The target is the periplasmic component of a mercuric transport protein from Betaproteobacteria: MRNILMIAATNLWVSVALAGAPQTVTLDVKNMYCDLCPVTVRKSLEHVPGVAEAKVDFAQKTATVKFDPDRATAAVLVKATTDAGFPSAVHK

The starting binder is a 123-residue nanobody: QVQLVESGGGLVQAGGSLRLSCTASGRTESILLIAWFRQAPGKERDRVSAIFWDDGDTWYHDSVKGRFTISRDNAKNTVYLQMNSLKPEDTAVYYCAALKRGGTPREPHYAYWGQGTQVTVSS

Computed backbone of the complex, before any changes:
């Protein structure tokens, strides 16, 4: 009859990795001596997988980066600017 | 390993327009960006615009914003500088230059330069 059955509610646990909340870090960036330099720094950070936004303040020589901590780390961000010719460190 | 050839300079009246071209050849995959510089007599060479090779993002010096437009034709490996509303102060030799990946965009780091093209804006 009816009800053959239906559905067993399946106990399918969807193994969704919990994405971490976005994090923001500020880097102190060296070698930003020219007016095109901030754009180059921003692009080096934007190319890192997991970066959602990078904003560069040329006057303060800082870059503020919003990123997914499951995909990127501050160390990777520091390496990205450094490889582009702009050594950096996490602002304290 | 990259050659740059400029063209399109000339004489134009104030308020007029010119379009400069910069054609790149050789190992263009090594290019991070192409910039236009200009040097007026007795002045240092200054960067006026740049375009990033991979994504076409652009940069303009404040003195040319709204008047100059940089663009790229990927099929021809050619960068254009459209110069509108020209002023006598824009008179200079214009150079295109290529920055390789890994360099900062300061003038001594540009590895490849064209020979330059004269732009003269008369009153």

The site spans helical target residues, including L36, C37, V39, T40, R42, K43, D83 and A84, and the adjoining loop residues C34, D35, G85 and F86. At the start, binder L33, R47, F52, W59 and P105 gather around target L36. Binder R47 also forms a salt bridge with target D35, while binder D55 and D57 face the basic patch of target R42 and K43.

Numbering is sequential along each chain and follows no antibody scheme. All structures and binding effects here are computed predictions, not measurements.

## Round 1: position 57

Substituting D to E at position 57, in CDR2, gives a better predicted binder. Both acids form salt bridges with target R42 and K43, although glutamate gives up the packing against K43. Its extra methylene may let the charges meet more comfortably. E57 is carried forward in the running best.

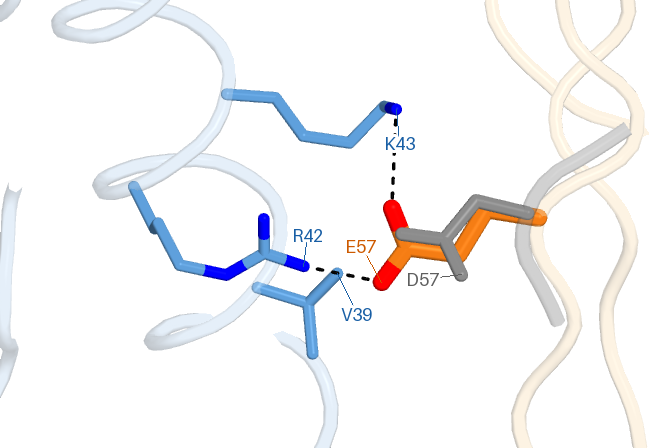
D to E at position 57, with the old side chain gray, the new one orange, and target V39, R42 and K43 blue. Only one of the repeated predictions is pictured each time, with dashes for its possible hydrogen bonds; the text follows the consensus of the predictions, so the two can differ.

## Round 2: positions 57, 104 and 105

With E to P at position 57, T to I at 104 and P to L at 105, predicted affinity falls sharply. No reliable binding arrangement emerges. Proline cannot form the salt bridges of binder E57, and the two CDR3 substitutions reshape side chains that rested on target G85, F86 and the surface around L36. Any of these could contribute.

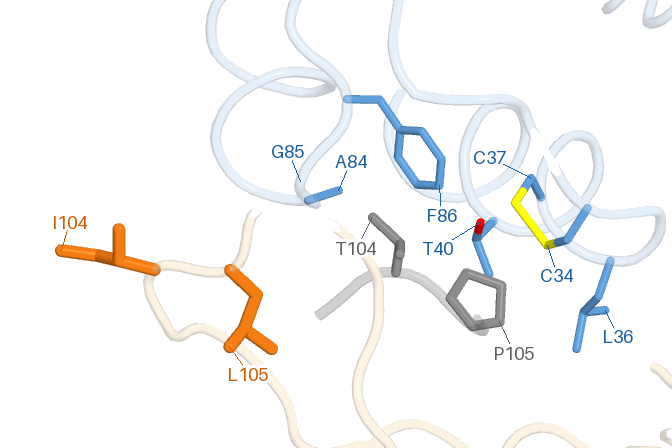
P to L at 105 and T to I at 104, overlaid on the earlier pose near target C34, L36, C37, T40, G85 and F86.

## Round 3: position 52

F to R at position 52, in CDR2, is expected to reduce affinity greatly. The phenylalanine lies against target L36, V39 and K43, whereas the variant cannot be placed with confidence. Arginine probably suits neither the hydrophobic surface nor the nearby positive charge.

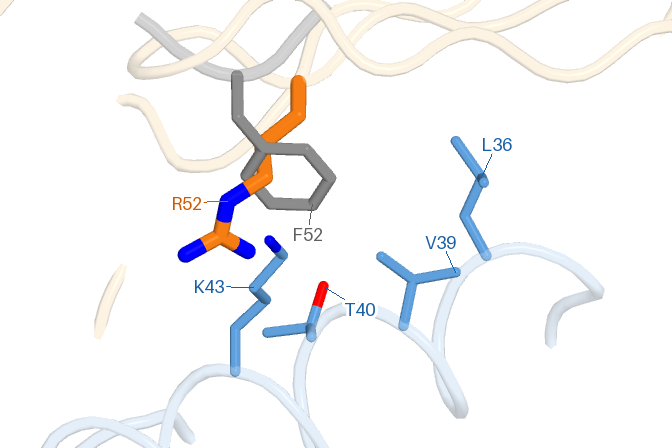
F to R at position 52, with target L36, V39, T40 and K43.

## Round 4: position 102

G to D at position 102, in CDR3, makes a much poorer predicted binder. Glycine grazes target D83, A84 and G85, while aspartate brushes only D83. The binder shifts: its T104 leaves target G85 and F86, and its P105 leaves target C34, although its E57 gains packing on target K43. Added bulk or repulsion between the aspartates may displace the loop.

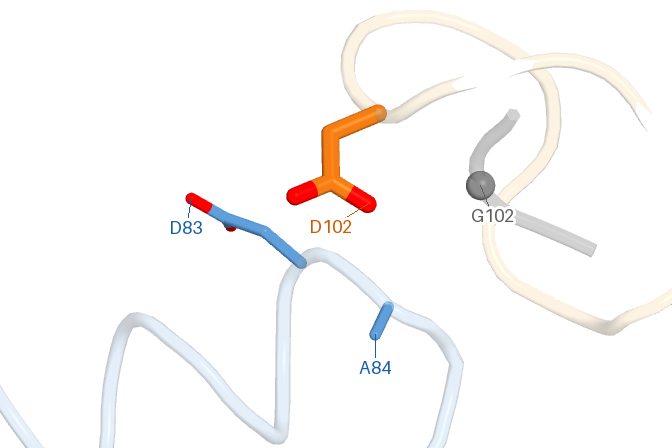
G to D at position 102, beside target D83 and A84.

## Round 5: position 102

Predicted affinity falls steeply with G to S at position 102. The light contacts of glycine give way to an uncertain binding mode. Since serine is small and neutral, charge alone is unlikely to explain the previous round. The loop may need glycine's minimal size or backbone freedom.

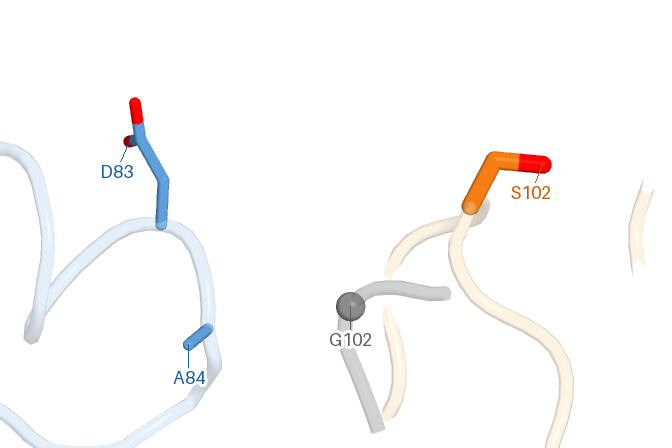
G to S at position 102, overlaid on the earlier pose beside target D83 and A84.

## Round 6: positions 52, 105 and 110

Combining F to P at position 52, P to A at 105 and Y to E at 110 yields a far poorer predicted binder. All three original residues meet target L36, binder Y110 only lightly, and the variant has no dependable pose. Loss of hydrophobic cover is a plausible cause, but the individual effects cannot be separated.

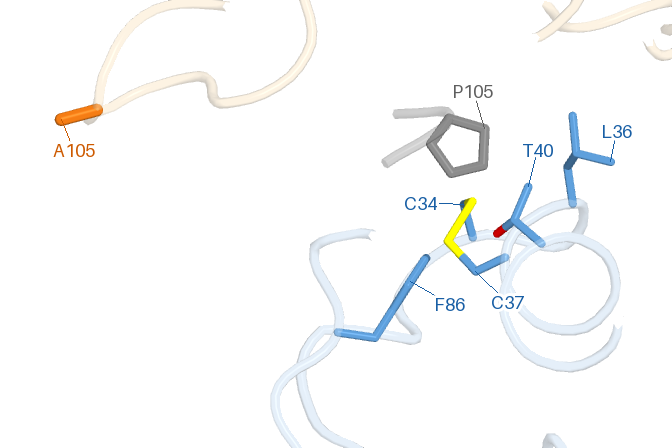
P to A at position 105, overlaid on the earlier pose with target C34, L36, C37, T40 and F86.

## Round 7: positions 57, 102 and 104

Together, E to F at position 57, G to P at 102 and T to S at 104 are expected to reduce affinity severely. They remove the acid facing target R42 and K43, stiffen CDR3 and trim a side chain resting on target G85 and F86. The complex is too uncertain to show which matters most.

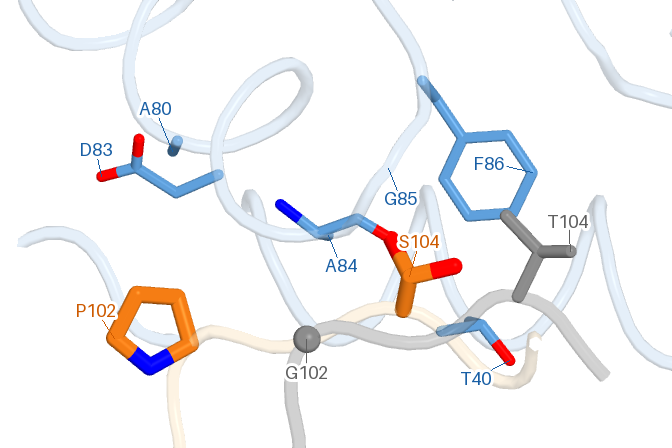
T to S at 104 and G to P at 102, near target D83, A84, G85 and F86.

## Round 8: position 59

After W to I at position 59, in CDR2, predicted affinity falls a long way. Tryptophan covers target D35 and L36, while isoleucine meets L36 and V39. Binder F52 loses target L36 and binder P105 loses target T40. New packing by binder A50 and E57 apparently cannot compensate, suggesting that the broad indole helps seat its neighbours.

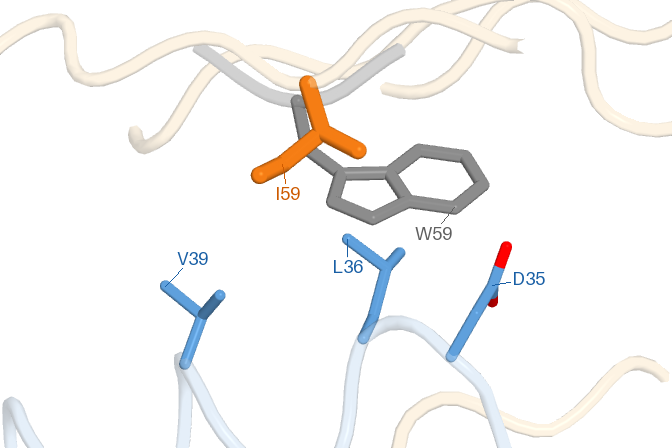
W to I at position 59, with target D35, L36 and V39.

## Round 9: position 105

On its own, P to A at position 105 gives a much poorer predicted binder. Proline nestles against target C34, L36, C37 and T40, but alanine only skims T82 and G85 in a shifted complex. Binder T104 and R106 lose packing, although R106 gains a backbone hydrogen bond to target N31 and binder P108 meets target F86. The proline ring probably provides both surface fit and loop shape.

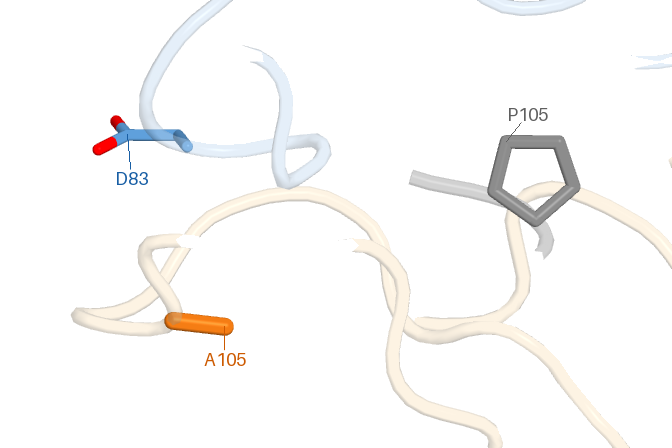
P to A at position 105, with the old binder overlaid on the new pose and target D83 drawn.

## Round 10: position 103

G to E at position 103, in CDR3, is expected to enhance affinity. Either residue makes only glancing contact with target A84, so the contacts do not explain the gain. Unlike the neighbouring binder G102, this glycine proves replaceable, and E103 joins the running best.

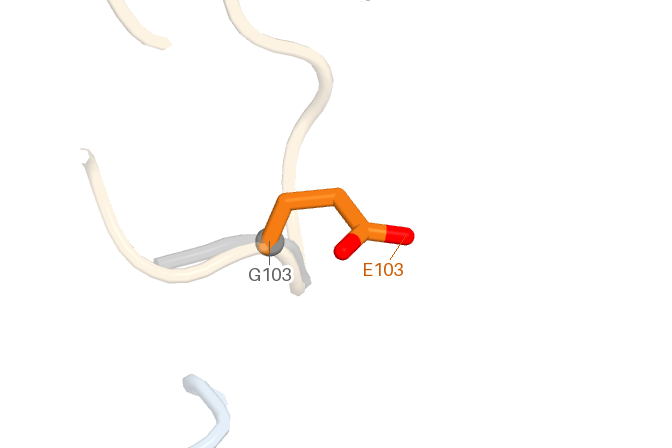
G to E at position 103, with no target residue near enough to draw.

## Round 11: position 50

Predicted affinity falls markedly with A to P at position 50, in CDR2. Proline sits more closely against target L36 than alanine does, but binder F52, W59 and R106 lose their packing on target L36, D35 and Y33, respectively. Lacking a backbone NH, proline may distort the strand that supports CDR2.

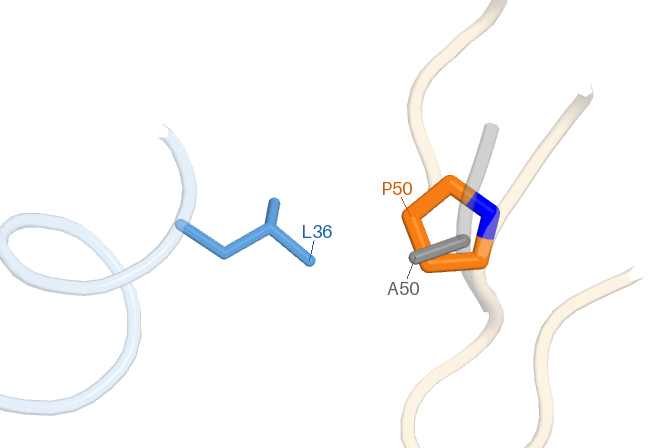
A to P at position 50, beside target L36.

## Round 12: positions 33, 59 and 105

L to Y at position 33, W to N at 59 and P to R at 105 produce a far poorer predicted binder. Binder Y33 and N59 both lie against target L36, and binder L32 gains target T40. However, position 59 loses target D35, position 105 trades target C34, L36 and C37 for a faint touch on target Y33, and binder R106 leaves target C34. These losses likely outweigh the CDR1 gains, though no substitution is isolated.

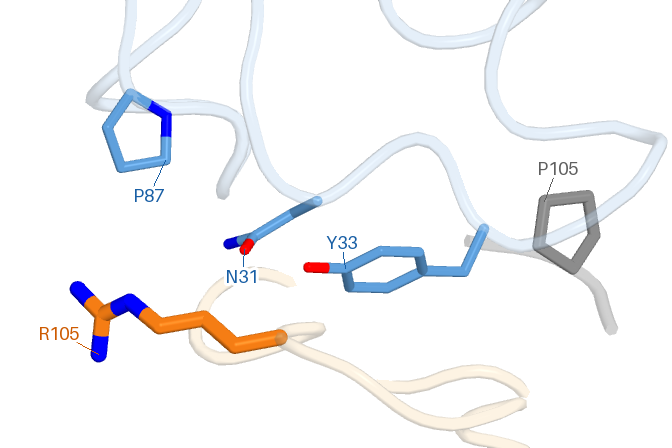
P to R at position 105, with the old binder overlaid on the new pose near target N31, Y33 and P87.

## Round 13: positions 29, 101 and 103

With E to S at position 29, R to P at 101 and E to K at 103, predicted affinity rises. Positions 29, in CDR1, and 101, in CDR3, have no lasting target contact before or after, and 103 still just brushes target A84. The contacts leave the gain unexplained, though a change in loop shape is possible. All three substitutions enter the running best.

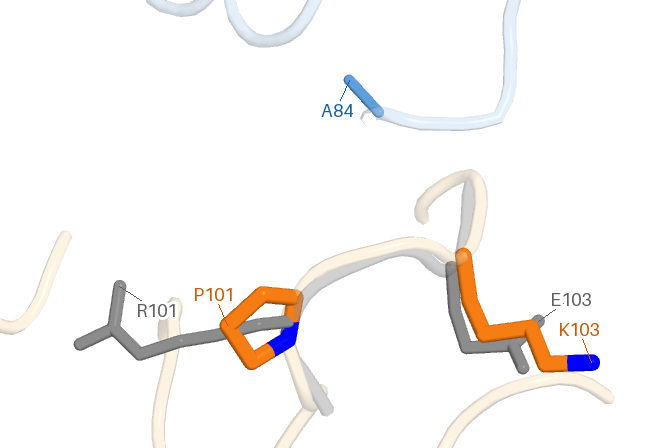
E to K at 103 and R to P at 101, with target A84.

## Round 14: position 57

E to F at position 57 is expected to reduce affinity. The ring settles against target V39 and K43, but the salt bridges to R42 and K43 disappear. Charge pairing appears to be worth more here than added hydrophobic contact.

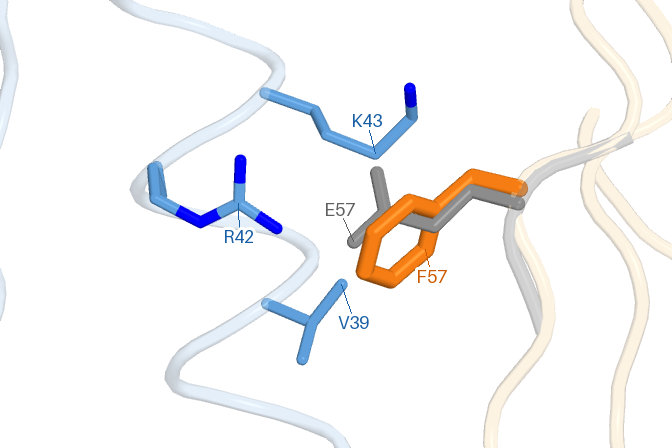
E to F at position 57, with target V39, R42 and K43.

## Round 15: positions 104, 106 and 110

T to L at position 104, R to F at 106 and Y to L at 110 make a much poorer predicted binder. Position 104 loses target F86 and keeps only a trace of contact with G85, while the other two disengage. Binder R47 and P105 both lose target L36, and P105 exchanges target C34 for F86. Although binder F52 gains target T40, the combined changes seem to unseat CDR3.

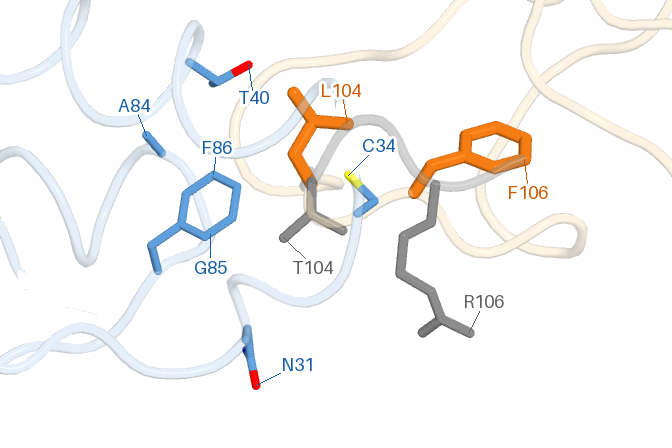
T to L at 104 and R to F at 106, near target N31, C34, G85 and F86.

## Round 16: position 32

L to Y at position 32, in CDR1, leaves predicted affinity essentially unchanged. Leucine grazes target T40, tyrosine grazes K43 as well, and binder F52 gains packing on target T40. These peripheral additions seem to count for little, and the running best keeps L32.

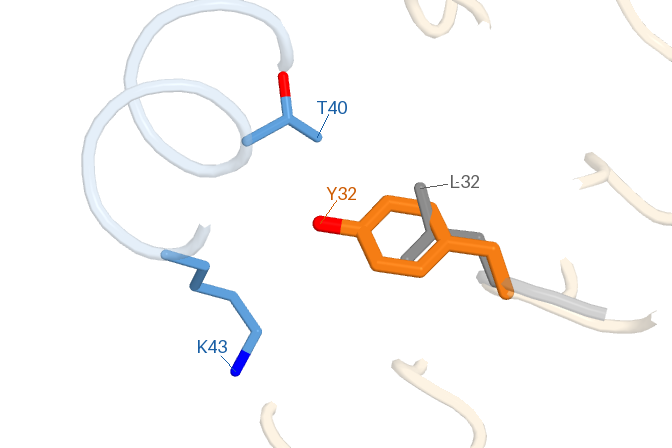
L to Y at position 32, with target T40 and K43.

## Round 17: position 110

Y to D at position 110, in CDR3, is expected to reduce affinity strongly. The tyrosine's faint contact with target L36 disappears, while binder L33 and A50 close in on that leucine. These contacts hardly account for so large an effect, so the ring may instead support the loop's fold.

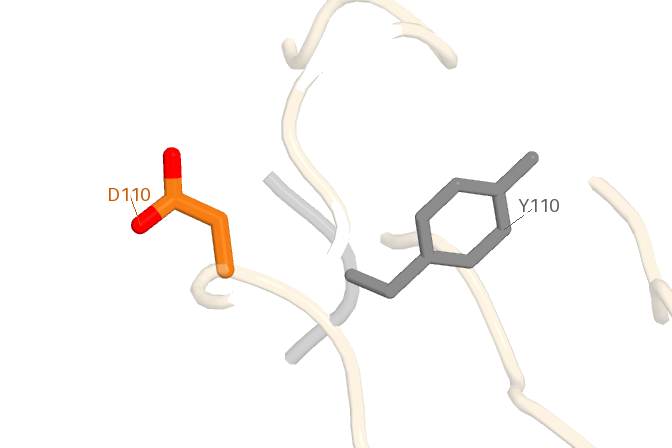
Y to D at position 110, with the old binder overlaid on the new pose and no target residue near enough to draw.

## Round 18: positions 50, 54 and 102

Predicted affinity falls heavily with A to I at position 50, D to E at 54 and G to S at 102. In the running best, binder D54 hydrogen-bonds to target H47 and binder A50 lightly touches target L36. The variant finds no convincing placement. S102 may be sufficient cause, given round 5, but the other two substitutions are untested alone.

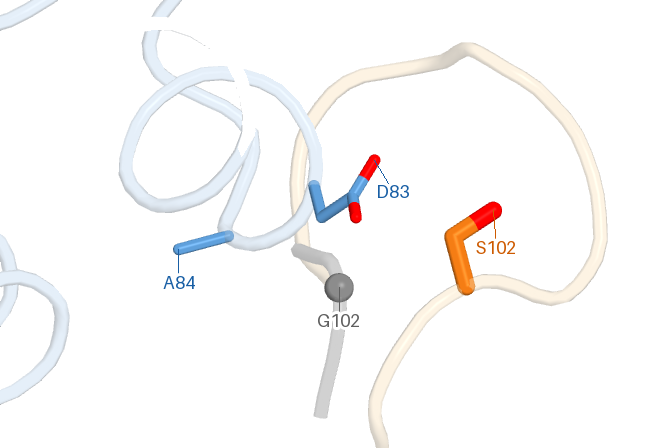
G to S at position 102, overlaid on the earlier pose near target D83 and A84.

## The resulting design

The overall best is the design from round 13: QVQLVESGGGLVQAGGSLRLSCTASGRTSSILLIAWFRQAPGKERDRVSAIFWDDGETWYHDSVKGRFTISRDNAKNTVYLQMNSLKPEDTAVYYCAALKPGKTPREPHYAYWGQGTQVTVSS

It carries E to S at position 29, D to E at 57, R to P at 101 and G to K at 103. It is a far better predicted binder than the start, and its interface is modelled with confidence.

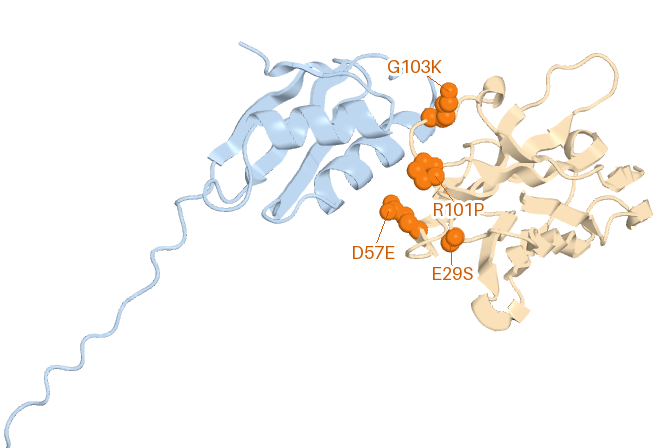
The final complex, with the target pale blue, the binder pale orange and the side chains that differ from the start as orange spheres.

## What the target wants

The predictions favor a hydrophobic collar around target L36, with aromatic side chains at binder positions 52 and 59 and proline at 105. Complementary polar groups surround it: binder R47 pairs with target D35, binder D54 hydrogen-bonds to target H47, and acids at 55 and 57 meet the basic patch of target R42 and K43. At 57, glutamate is preferred to aspartate or phenylalanine.

In CDR3, the favored designs keep binder T104 against target G85 and F86, and binder R106 against target C34. They also retain G102 and Y110 despite their sparse contacts, whereas position 103 accepts either charge in the settings tried. The predictions argue against arginine at 52, proline at 50, a side chain at 102, aspartate at 110, and removing the rings at 59 or 105.